# Side-chain swaps in a nanobody against an Acinetobacter gerneri protein

The site on the NF045616 family extracytoplasmic (lipo)protein of Acinetobacter gerneri poses a problem of mixed chemistry. Tyrosines and a tryptophan lie among acidic, basic and hydroxyl-bearing side chains, so a binder must cover aromatic rings without stranding nearby polar groups. All structures and binding changes described here are computed by a model, not measured.

Target sequence: MNKILLILCLFFLNCSAYAWPNKELFTVVKGENVCVYTQDKNTSPEDKRIYLYMGEIHPNQAYKTSYSKLYTDKTPPIEKKDCIKINQSNFKYNIPYEITLDMERVYSTRICVNKNANAIYLTQVTDGFNC

Starting nanobody: QVQLVESGGGLVQAGGSLRLSCAASGINFDNNAMGWYRQAPGKERELVAGIRLMSGRTYYADSVKGRFTISRDNAKNTVYLQMNSLKPEDTAVYYCAAERPLINAKTYWGQGTQVTVSS

The predicted pose of the binder on its target:
Amino acid sequence: MNKILLILCLFFLNCSAYAWPNKELFTVVKGENVCVYTQDKNTSPEDKRIYLYMGEIHPNQAYKTSYSKLYTDKTPPIEKKDCIKINQSNFKYNIPYEITLDMERVYSTRICVNKNANAIYLTQVTDGFNC
Amino acid sequence: QVQLVESGGGLVQAGGSLRLSCAASGINFDNNAMGWYRQAPGKERELVAGIRLMSGRTYYADSVKGRFTISRDNAKNTVYLQMNSLKPEDTAVYYCAAERPLINAKTYWGQGTQVTVSS
């Protein structure tokens, strides 16, 4: 209860000076894919369009999309079982990426993709730009 | 270099309309959002309306829904705020902003344009 309220207050104060609110995008590894989902129950885009895009993030440089897809009439990726797959070949290893899913709401995350033996794994981006 | 140039502010009677424009340069339109914030004397700056430049999806503060319309012209790198049915409570300095909708995204600001709504 108190942690949730404090987090909302901190984000609300920060959001008043910056971008409009966005929600967390969740990720999981499925084979050789990064798979994304929202956990935002009962959401669905009215126009049935889901935009997925990502790009490398670099300090003091404008964001540039390196991968994008438009889905029409796709099941919204609410739960892990319905997640949208992005093949690992679209990522450079140990480079921070920002992934954005734009549907009824906007969801984003920053991750790095790395490989250990024959399996990929994900790490969260720290300090905005570090894997 | 990112630059935002605002125009269209002024004095208008209650019930009137104004159209604000924000011309942007130095921005990649793929993943940016642009929007309008406002700040009245003695109040915090608040997000009024926003638009995602790739999808065209919009956001409105509850206080302006149905009266204000944000739109874009990607060919001109320009975002507009059509303000209809203006109220004295809408009196503020209006700021154009360009930002990515991500935690820790850098925000670029215009210098602001005054909107004054007389009763």
């Amino acid at each position: 209860m108190n942690k949730i309220l404090l987090i909302l207050c901190l984000f609300f104060l920060n959001c008043s000076a910056y971008a409009w609110p966005n929600k967390e995008l969740f990720t999981v590894v499925k084979g050789e894919n990064v798979c994304v989902y929202t956990q935002d129950k009962n959401t669905s885009p009215e126009d049935k369009r889901i935009y997925l895009y990502m790009g490398e993030i670099h300090p003091n440089q404008a964001y540039k999309t390196s991968y994008s897809k438009l889905y029409t009439d796709k099941t919204p990726p609410i739960e892990k079982k319905d997640c949208i797959k992005i093949n690992q070949s679209n990522f450079k290893y140990n480079i921070p990426y920002e992934i954005t899913l734009d549907m009824e709401r906007v969801y984003s995350t920053r991750i790095c993709v790395n490989k250990n033996a024959n399996a990929i794994y994900l790490t969260q981006v720290t300090d905005g730009f570090n894997c | 270099q990112v630059q935002l140039v605002e125009s269209g502010g002024g004095l208008v009677q209650a019930g009137g309309s104004l159209r604000l424009s924000c011309a942007a340069s130095g921005i990649n339109f793929d993943n940016n959002a642009m929007g309008w914030y406002r700040q009245a004397p003695g109040k915090e700056r608040e997000l009024v309306a926003g638009i995602r430049l790739m999808s065209g999806r919009t956001y409105y503060a509850d206080s302006v829904k149905g009266r204000f319309t944000i739109s874009r012209d990607n060919a001109k790198n320009t975002v507009y705020l059509q303000m209809n049915s203006l109220k004295p409570e809408d009196t503020a300095v209006y700021y154009c902003a360009a930002e990515r909708p991500l935690i820790n995204a850098k925000t670029y600001w215009g210098q602001g344009t005054q909107v004054t709504v007389s009763s």

Numbering runs sequentially along each chain, not by an antibody scheme. Each step modifies the parent sequence, the best design up to that point.

## 1. Methionine 54 to histidine

Met54, in the nanobody's CDR2 loop, rests against target Tyr53. The swap is predicted to be harmless but brings no gain, so the parent sequence stays. His54 keeps that contact and hydrogen-bonds to target Ser68. The pose shifts, however, and packing lost elsewhere on target Tyr53 and Tyr63 may offset the new bond.

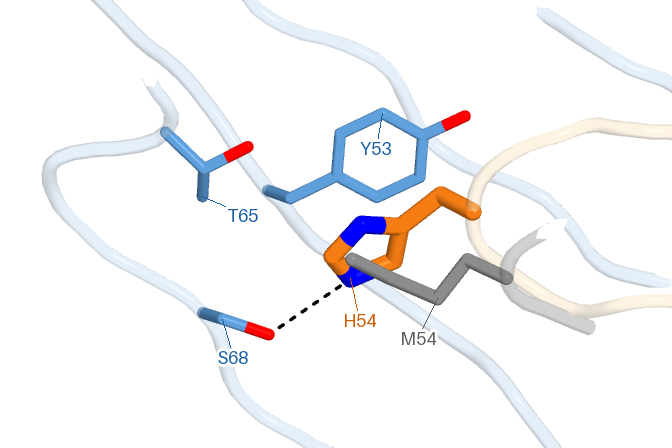
Methionine 54 (gray) to histidine (orange), with target Tyr53, Thr65 and Ser68 in blue. Throughout, dashed lines are the polar contacts of just the one model drawn; the text goes by what most predictions agree on, which may be fewer bonds.

## 2. Serine 55 to aspartate and tyrosine 59 to leucine

In CDR2, Ser55 touches target Tyr51 and hydrogen-bonds to target Asp102, while Tyr59 lies against target Trp20. Together the swaps are expected to reduce affinity sharply, and both are dropped. No reliable pose emerges. A carboxylate beside target Asp102 is plausibly repelled, though losing the Tyr59 ring may also matter.

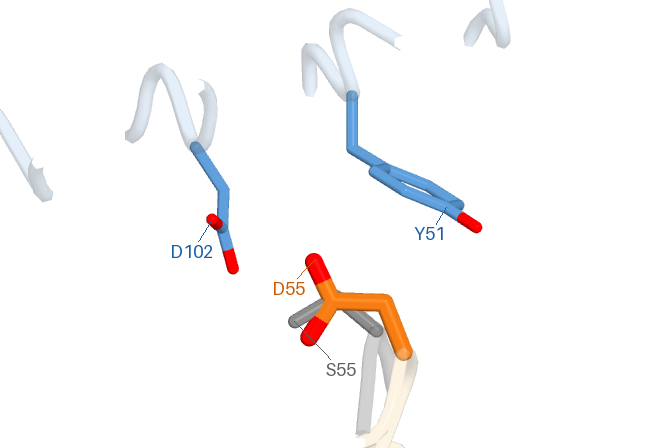
Serine 55 to aspartate, laid onto the parent pose beside target Tyr51 and Asp102.

## 3. Serine 55 to asparagine and arginine 100 to phenylalanine

Ser55, the partner of target Tyr51 and Asp102, now changes alongside CDR3 Arg100, which contacts target Tyr63 and forms a salt bridge with target Glu98 near target Arg110. The pair is predicted to be harmful and is not kept. The variant cannot be placed with confidence. Asparagine may be too large, and phenylalanine cannot form a salt bridge, but their effects are not separable.

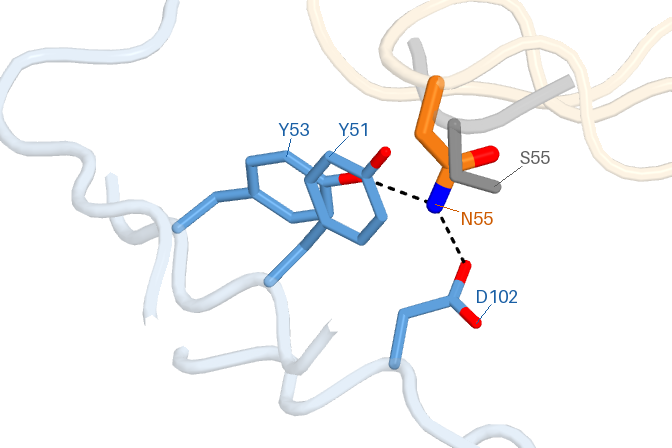
Serine 55 to asparagine, with target Tyr51, Tyr53 and Asp102.

## 4. Asparagine 104 to tyrosine

Asn104 in CDR3 only grazes target Arg110. No change in affinity is expected, and the parent sequence stands. Tyrosine makes the same marginal contact, suggesting a peripheral position. The salt bridge from binder Arg100 to target Glu98 disappears without evident cost.

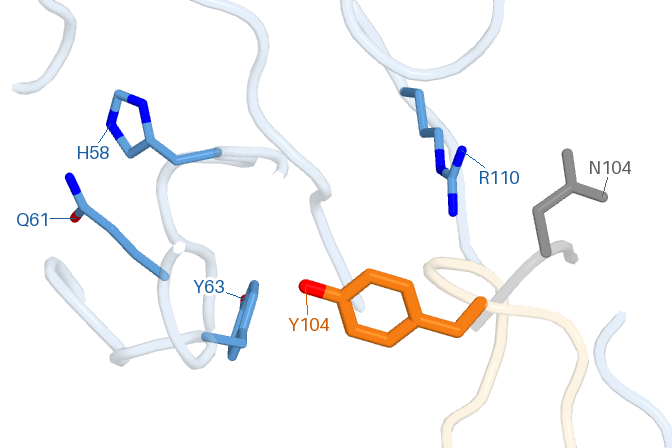
Asparagine 104 to tyrosine, with target His58, Gln61, Tyr63 and Arg110.

## 5. Asparagine 28 to glutamine and serine 55 to glutamate

Asn28 in CDR1 hydrogen-bonds to the backbone of target Tyr63, and binder Ser55 to target Asp102. These swaps are predicted to be very harmful and are discarded. The binding geometry is again uncertain. Every variant lacking Ser55 fares poorly, the acidic ones most of all, which suggests a tight space that disfavors negative charge. Each carries a second swap, however, so this remains an inference.

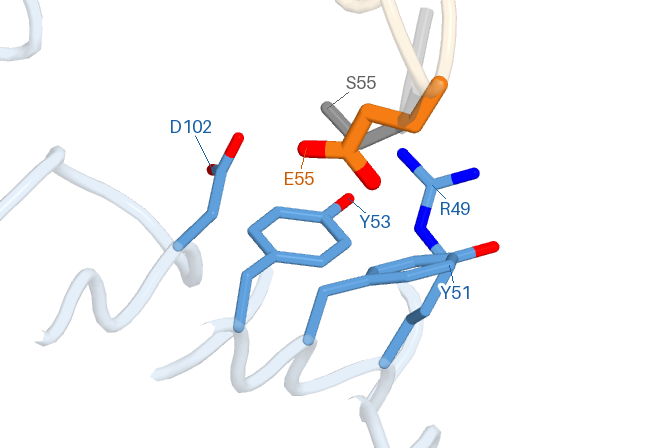
Serine 55 to glutamate, with target Arg49, Tyr51, Tyr53 and Asp102.

## 6. Asparagine 31 to methionine and isoleucine 103 to threonine

Asn31 in CDR1 lies against target Tyr53 and Tyr63 and hydrogen-bonds to target Tyr63 and Thr65. In CDR3, the Ile103 backbone bonds to target Arg110. Changing both is predicted to be harmless, with no benefit to carry forward. Met31 retains only packing against target Tyr63, and Thr103 scarcely reaches target Arg110. The lost hydrogen bonds may be worth little more than bonds to water.

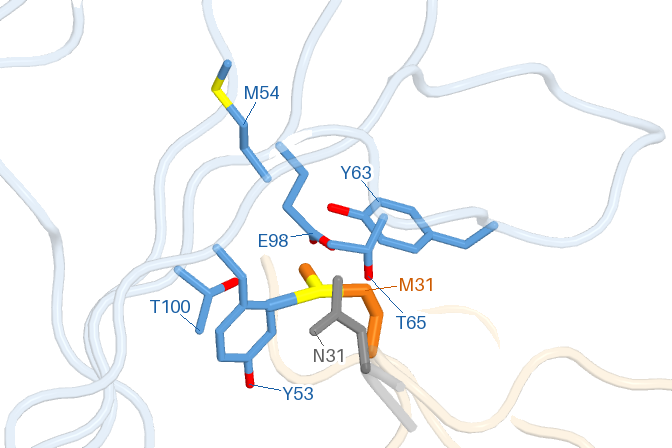
Asparagine 31 to methionine, with target residues including Tyr53, Tyr63 and Thr65.

## 7. Alanine 33 to proline

Ala33 in CDR1 sits against target Trp20. Affinity is expected to hold steady, and alanine is retained. Proline makes no persistent target contact, so this small patch of packing probably contributes little.

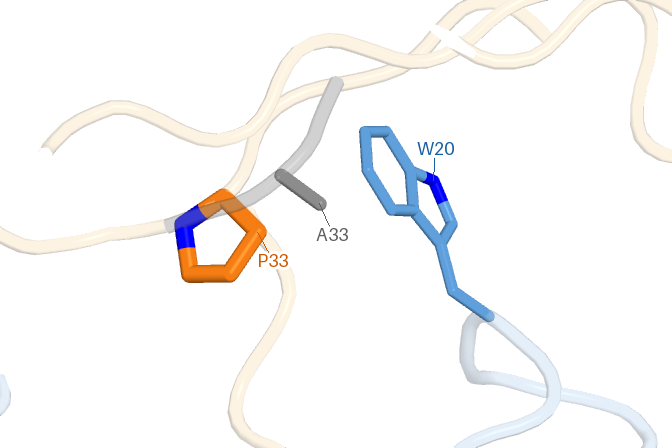
Alanine 33 to proline, with target Trp20.

## 8. Leucine 53 to proline

Leu53 in CDR2 has no lasting contact with the target. The swap is predicted to be helpful, and Pro53 enters the parent sequence. Proline only brushes target Tyr53 and Asp102. The pose shifts, with binder Asn31 leaving target Tyr53 and binder Tyr59 leaving target Trp20. These contacts do not explain the gain. Proline restricts the backbone and may hold CDR2 in a favorable shape.

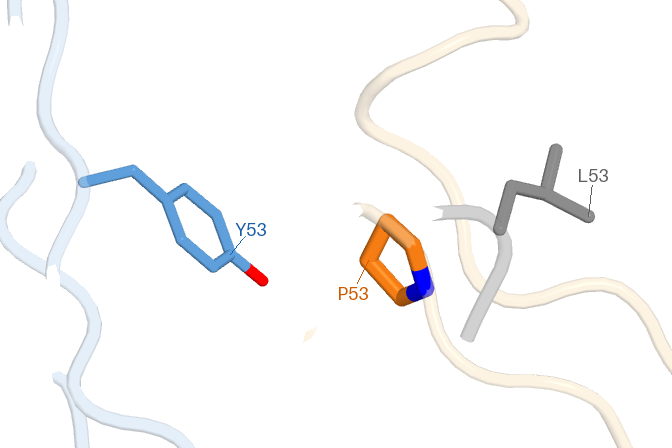
Leucine 53 to proline, with target Tyr53.

## 9. Arginine 57 to tyrosine

Arg57 in CDR2 forms salt bridges with target Asp47 and Asp102, bonds to the target backbone at Arg49, Asp102 and Met103, and leans on target Tyr51 and Met103. Replacing it is expected to reduce affinity, so arginine stays. In a shifted pose, Tyr57 hydrogen-bonds to target Asp47 and touches target Met103 and Glu104, while CDR1 loses contacts with target Tyr63. A neutral ring probably cannot replace a cation that donates hydrogen bonds across this acidic patch.

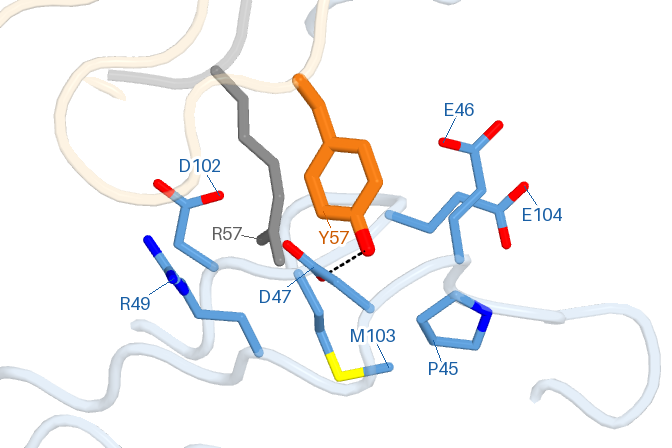
Arginine 57 to tyrosine, with target residues including Asp47, Asp102, Met103 and Glu104.

## 10. Methionine 54 to histidine beside Pro53

Binder Met54 still rests on target Tyr53, now with proline as its neighbor. Histidine is again predicted to be harmless, and the parent sequence is unchanged. The pose moves, letting His54 contact target Tyr51, Tyr53 and Thr65 and hydrogen-bond to that threonine. The cost of burying a polar ring may cancel the added contacts.

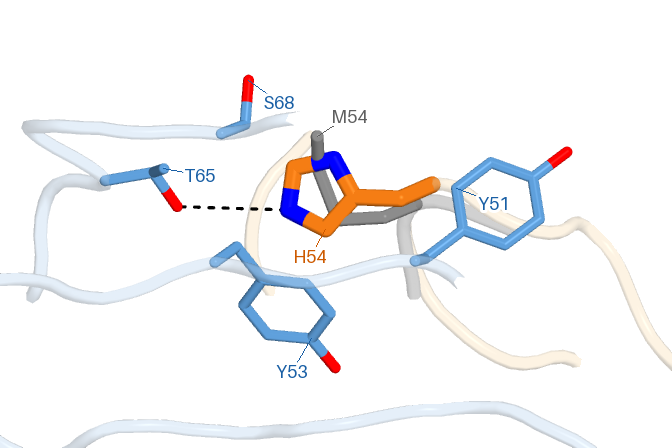
Methionine 54 to histidine, with target Tyr51, Tyr53, Thr65 and Ser68.

## 11. Proline 101 to phenylalanine

Pro101 in CDR3 touches target Thr100 and Val106, and its backbone bonds to target Ser108. The swap leaves expected affinity about the same and is not adopted. Phe101 keeps the backbone bond and the valine contact while trading target Thr100 for Trp20, apparently an even exchange.

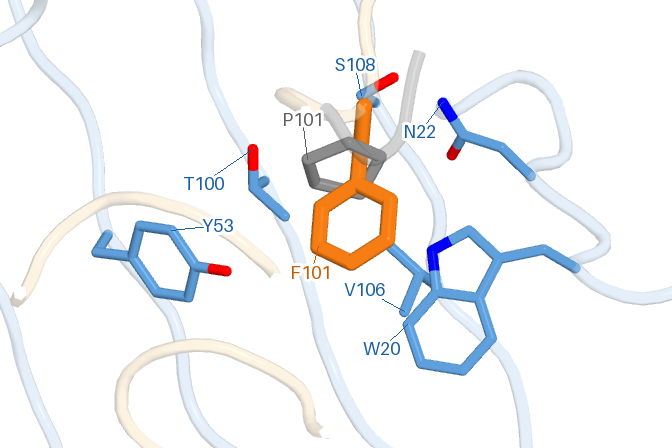
Proline 101 to phenylalanine, with target residues including Trp20, Thr100, Val106 and Ser108.

## 12. Asparagine 31 to glutamate and methionine 54 to histidine

Binder Asn31 lies against target Tyr63, and binder Met54 against target Tyr53. This combination is expected to enhance affinity greatly, and both swaps join the parent sequence. Glu31 runs along target Tyr63, Lys64 and Thr65, hydrogen-bonding to the threonine's backbone and side chain. His54 touches target Tyr53 and Thr65 and also bonds to the threonine.

Histidine alone gives no gain in step 10, so glutamate appears necessary, perhaps because its reach and acceptor oxygens suit this target loop. Whether it also needs His54 is untested.

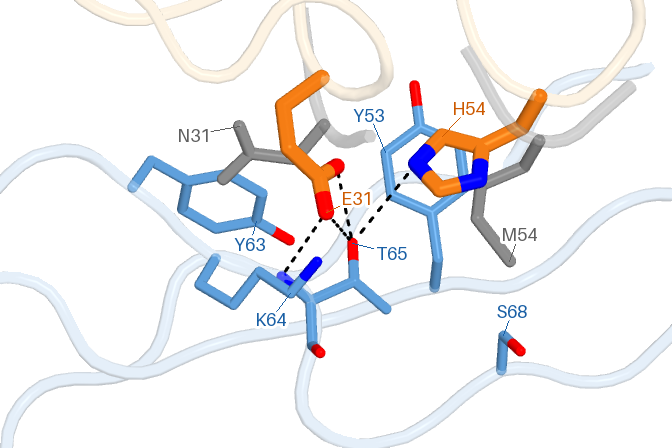
Asparagine 31 to glutamate and methionine 54 to histidine, with target residues including Tyr53, Tyr63, Lys64 and Thr65.

## 13. Proline 101 to leucine

In the current parent sequence, Pro101 only skims target Trp20 and Tyr53. Leucine is predicted to be harmless but no better, and is set aside. It settles against target Trp20 and Val106, while binder Ile103 loses its packing on target Arg110, which may balance the new contacts.

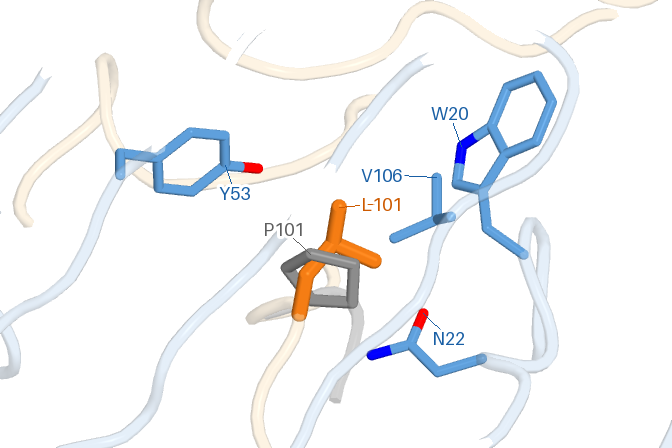
Proline 101 to leucine, with target Trp20, Asn22, Tyr53 and Val106.

## 14. Aspartate 30 to glutamate and glutamate 99 to arginine

Asp30 in CDR1 has no stable target contact, while Glu99 in CDR3 touches target Ala17 and Trp20. Little change in affinity is expected, and neither swap is kept. Glu30 just reaches target Lys64, and Arg99 grazes target Trp20. Tolerance of a charge reversal suggests that binder position 99 has no essential electrostatic role.

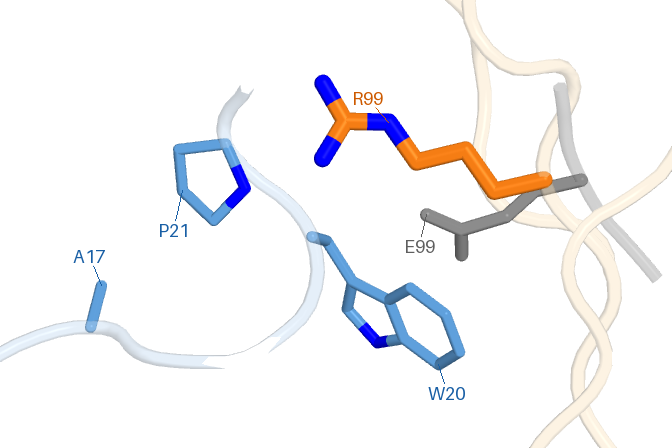
Glutamate 99 to arginine, with target Ala17, Trp20 and Pro21.

## 15. Proline 101 to leucine and leucine 102 to serine

In CDR3, Pro101 lightly touches target Trp20 and Tyr53, and Leu102 lies against target Glu98. The pair is predicted to be helpful and is carried forward. Leu101 contacts target Trp20 and Val106, with a backbone bond to target Asn22. Ser102 hydrogen-bonds to target Glu98 and Arg110, although binder Ile103 again loses its packing on that arginine.

Since Leu101 alone is neutral in step 13, serine likely makes the difference, by itself or with the leucine. A hydroxyl plausibly suits these charged neighbors better than a hydrocarbon does.

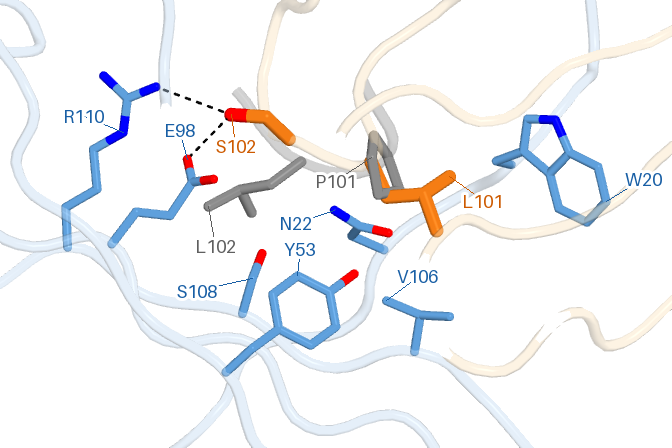
Proline 101 to leucine and leucine 102 to serine, with target residues including Trp20, Asn22, Glu98, Val106 and Arg110.

## What the predictions favor

The best design carries Glu31, Pro53, His54, Leu101 and Ser102. Its interface is modelled with confidence, and the swaps together are expected to enhance affinity greatly over the starting nanobody.

Final sequence: QVQLVESGGGLVQAGGSLRLSCAASGINFDENAMGWYRQAPGKERELVAGIRPHSGRTYYADSVKGRFTISRDNAKNTVYLQMNSLKPEDTAVYYCAAERLSINAKTYWGQGTQVTVSS

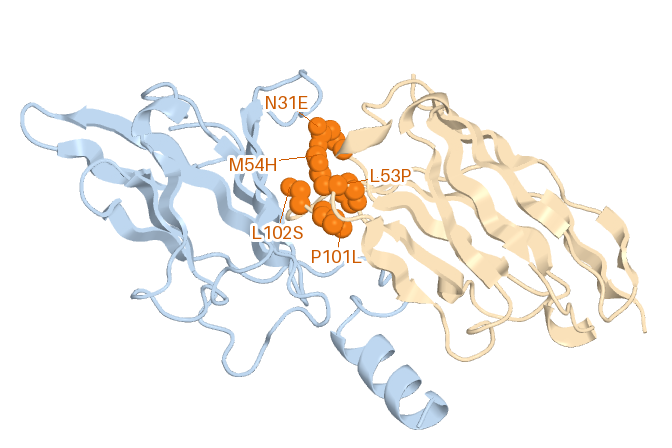
The final complex, with the target pale blue, the binder pale orange and the side chains that differ from the start as orange spheres.

At the acidic patch around target Asp47 and Asp102, the predictions favor cationic Arg57 and small, hydroxyl-bearing Ser55 in the binder. Binder Arg52 also forms a salt bridge there but is never varied. Proline is preferred at binder position 53, possibly for loop shape.

Around target Thr65, the favored partners are the hydrogen-bonding pair Glu31 and His54. In CDR3, the preferred combination puts nonpolar Leu101 against target Trp20 and Val106, and small, polar Ser102 against target Glu98 and Arg110. The swaps tried at binder positions 30, 33, 99, 103 and 104 make little predicted difference.

The predictions argue against trading binder Arg57 for a neutral aromatic residue and, on the evidence of paired swaps, against larger or acidic side chains at binder position 55.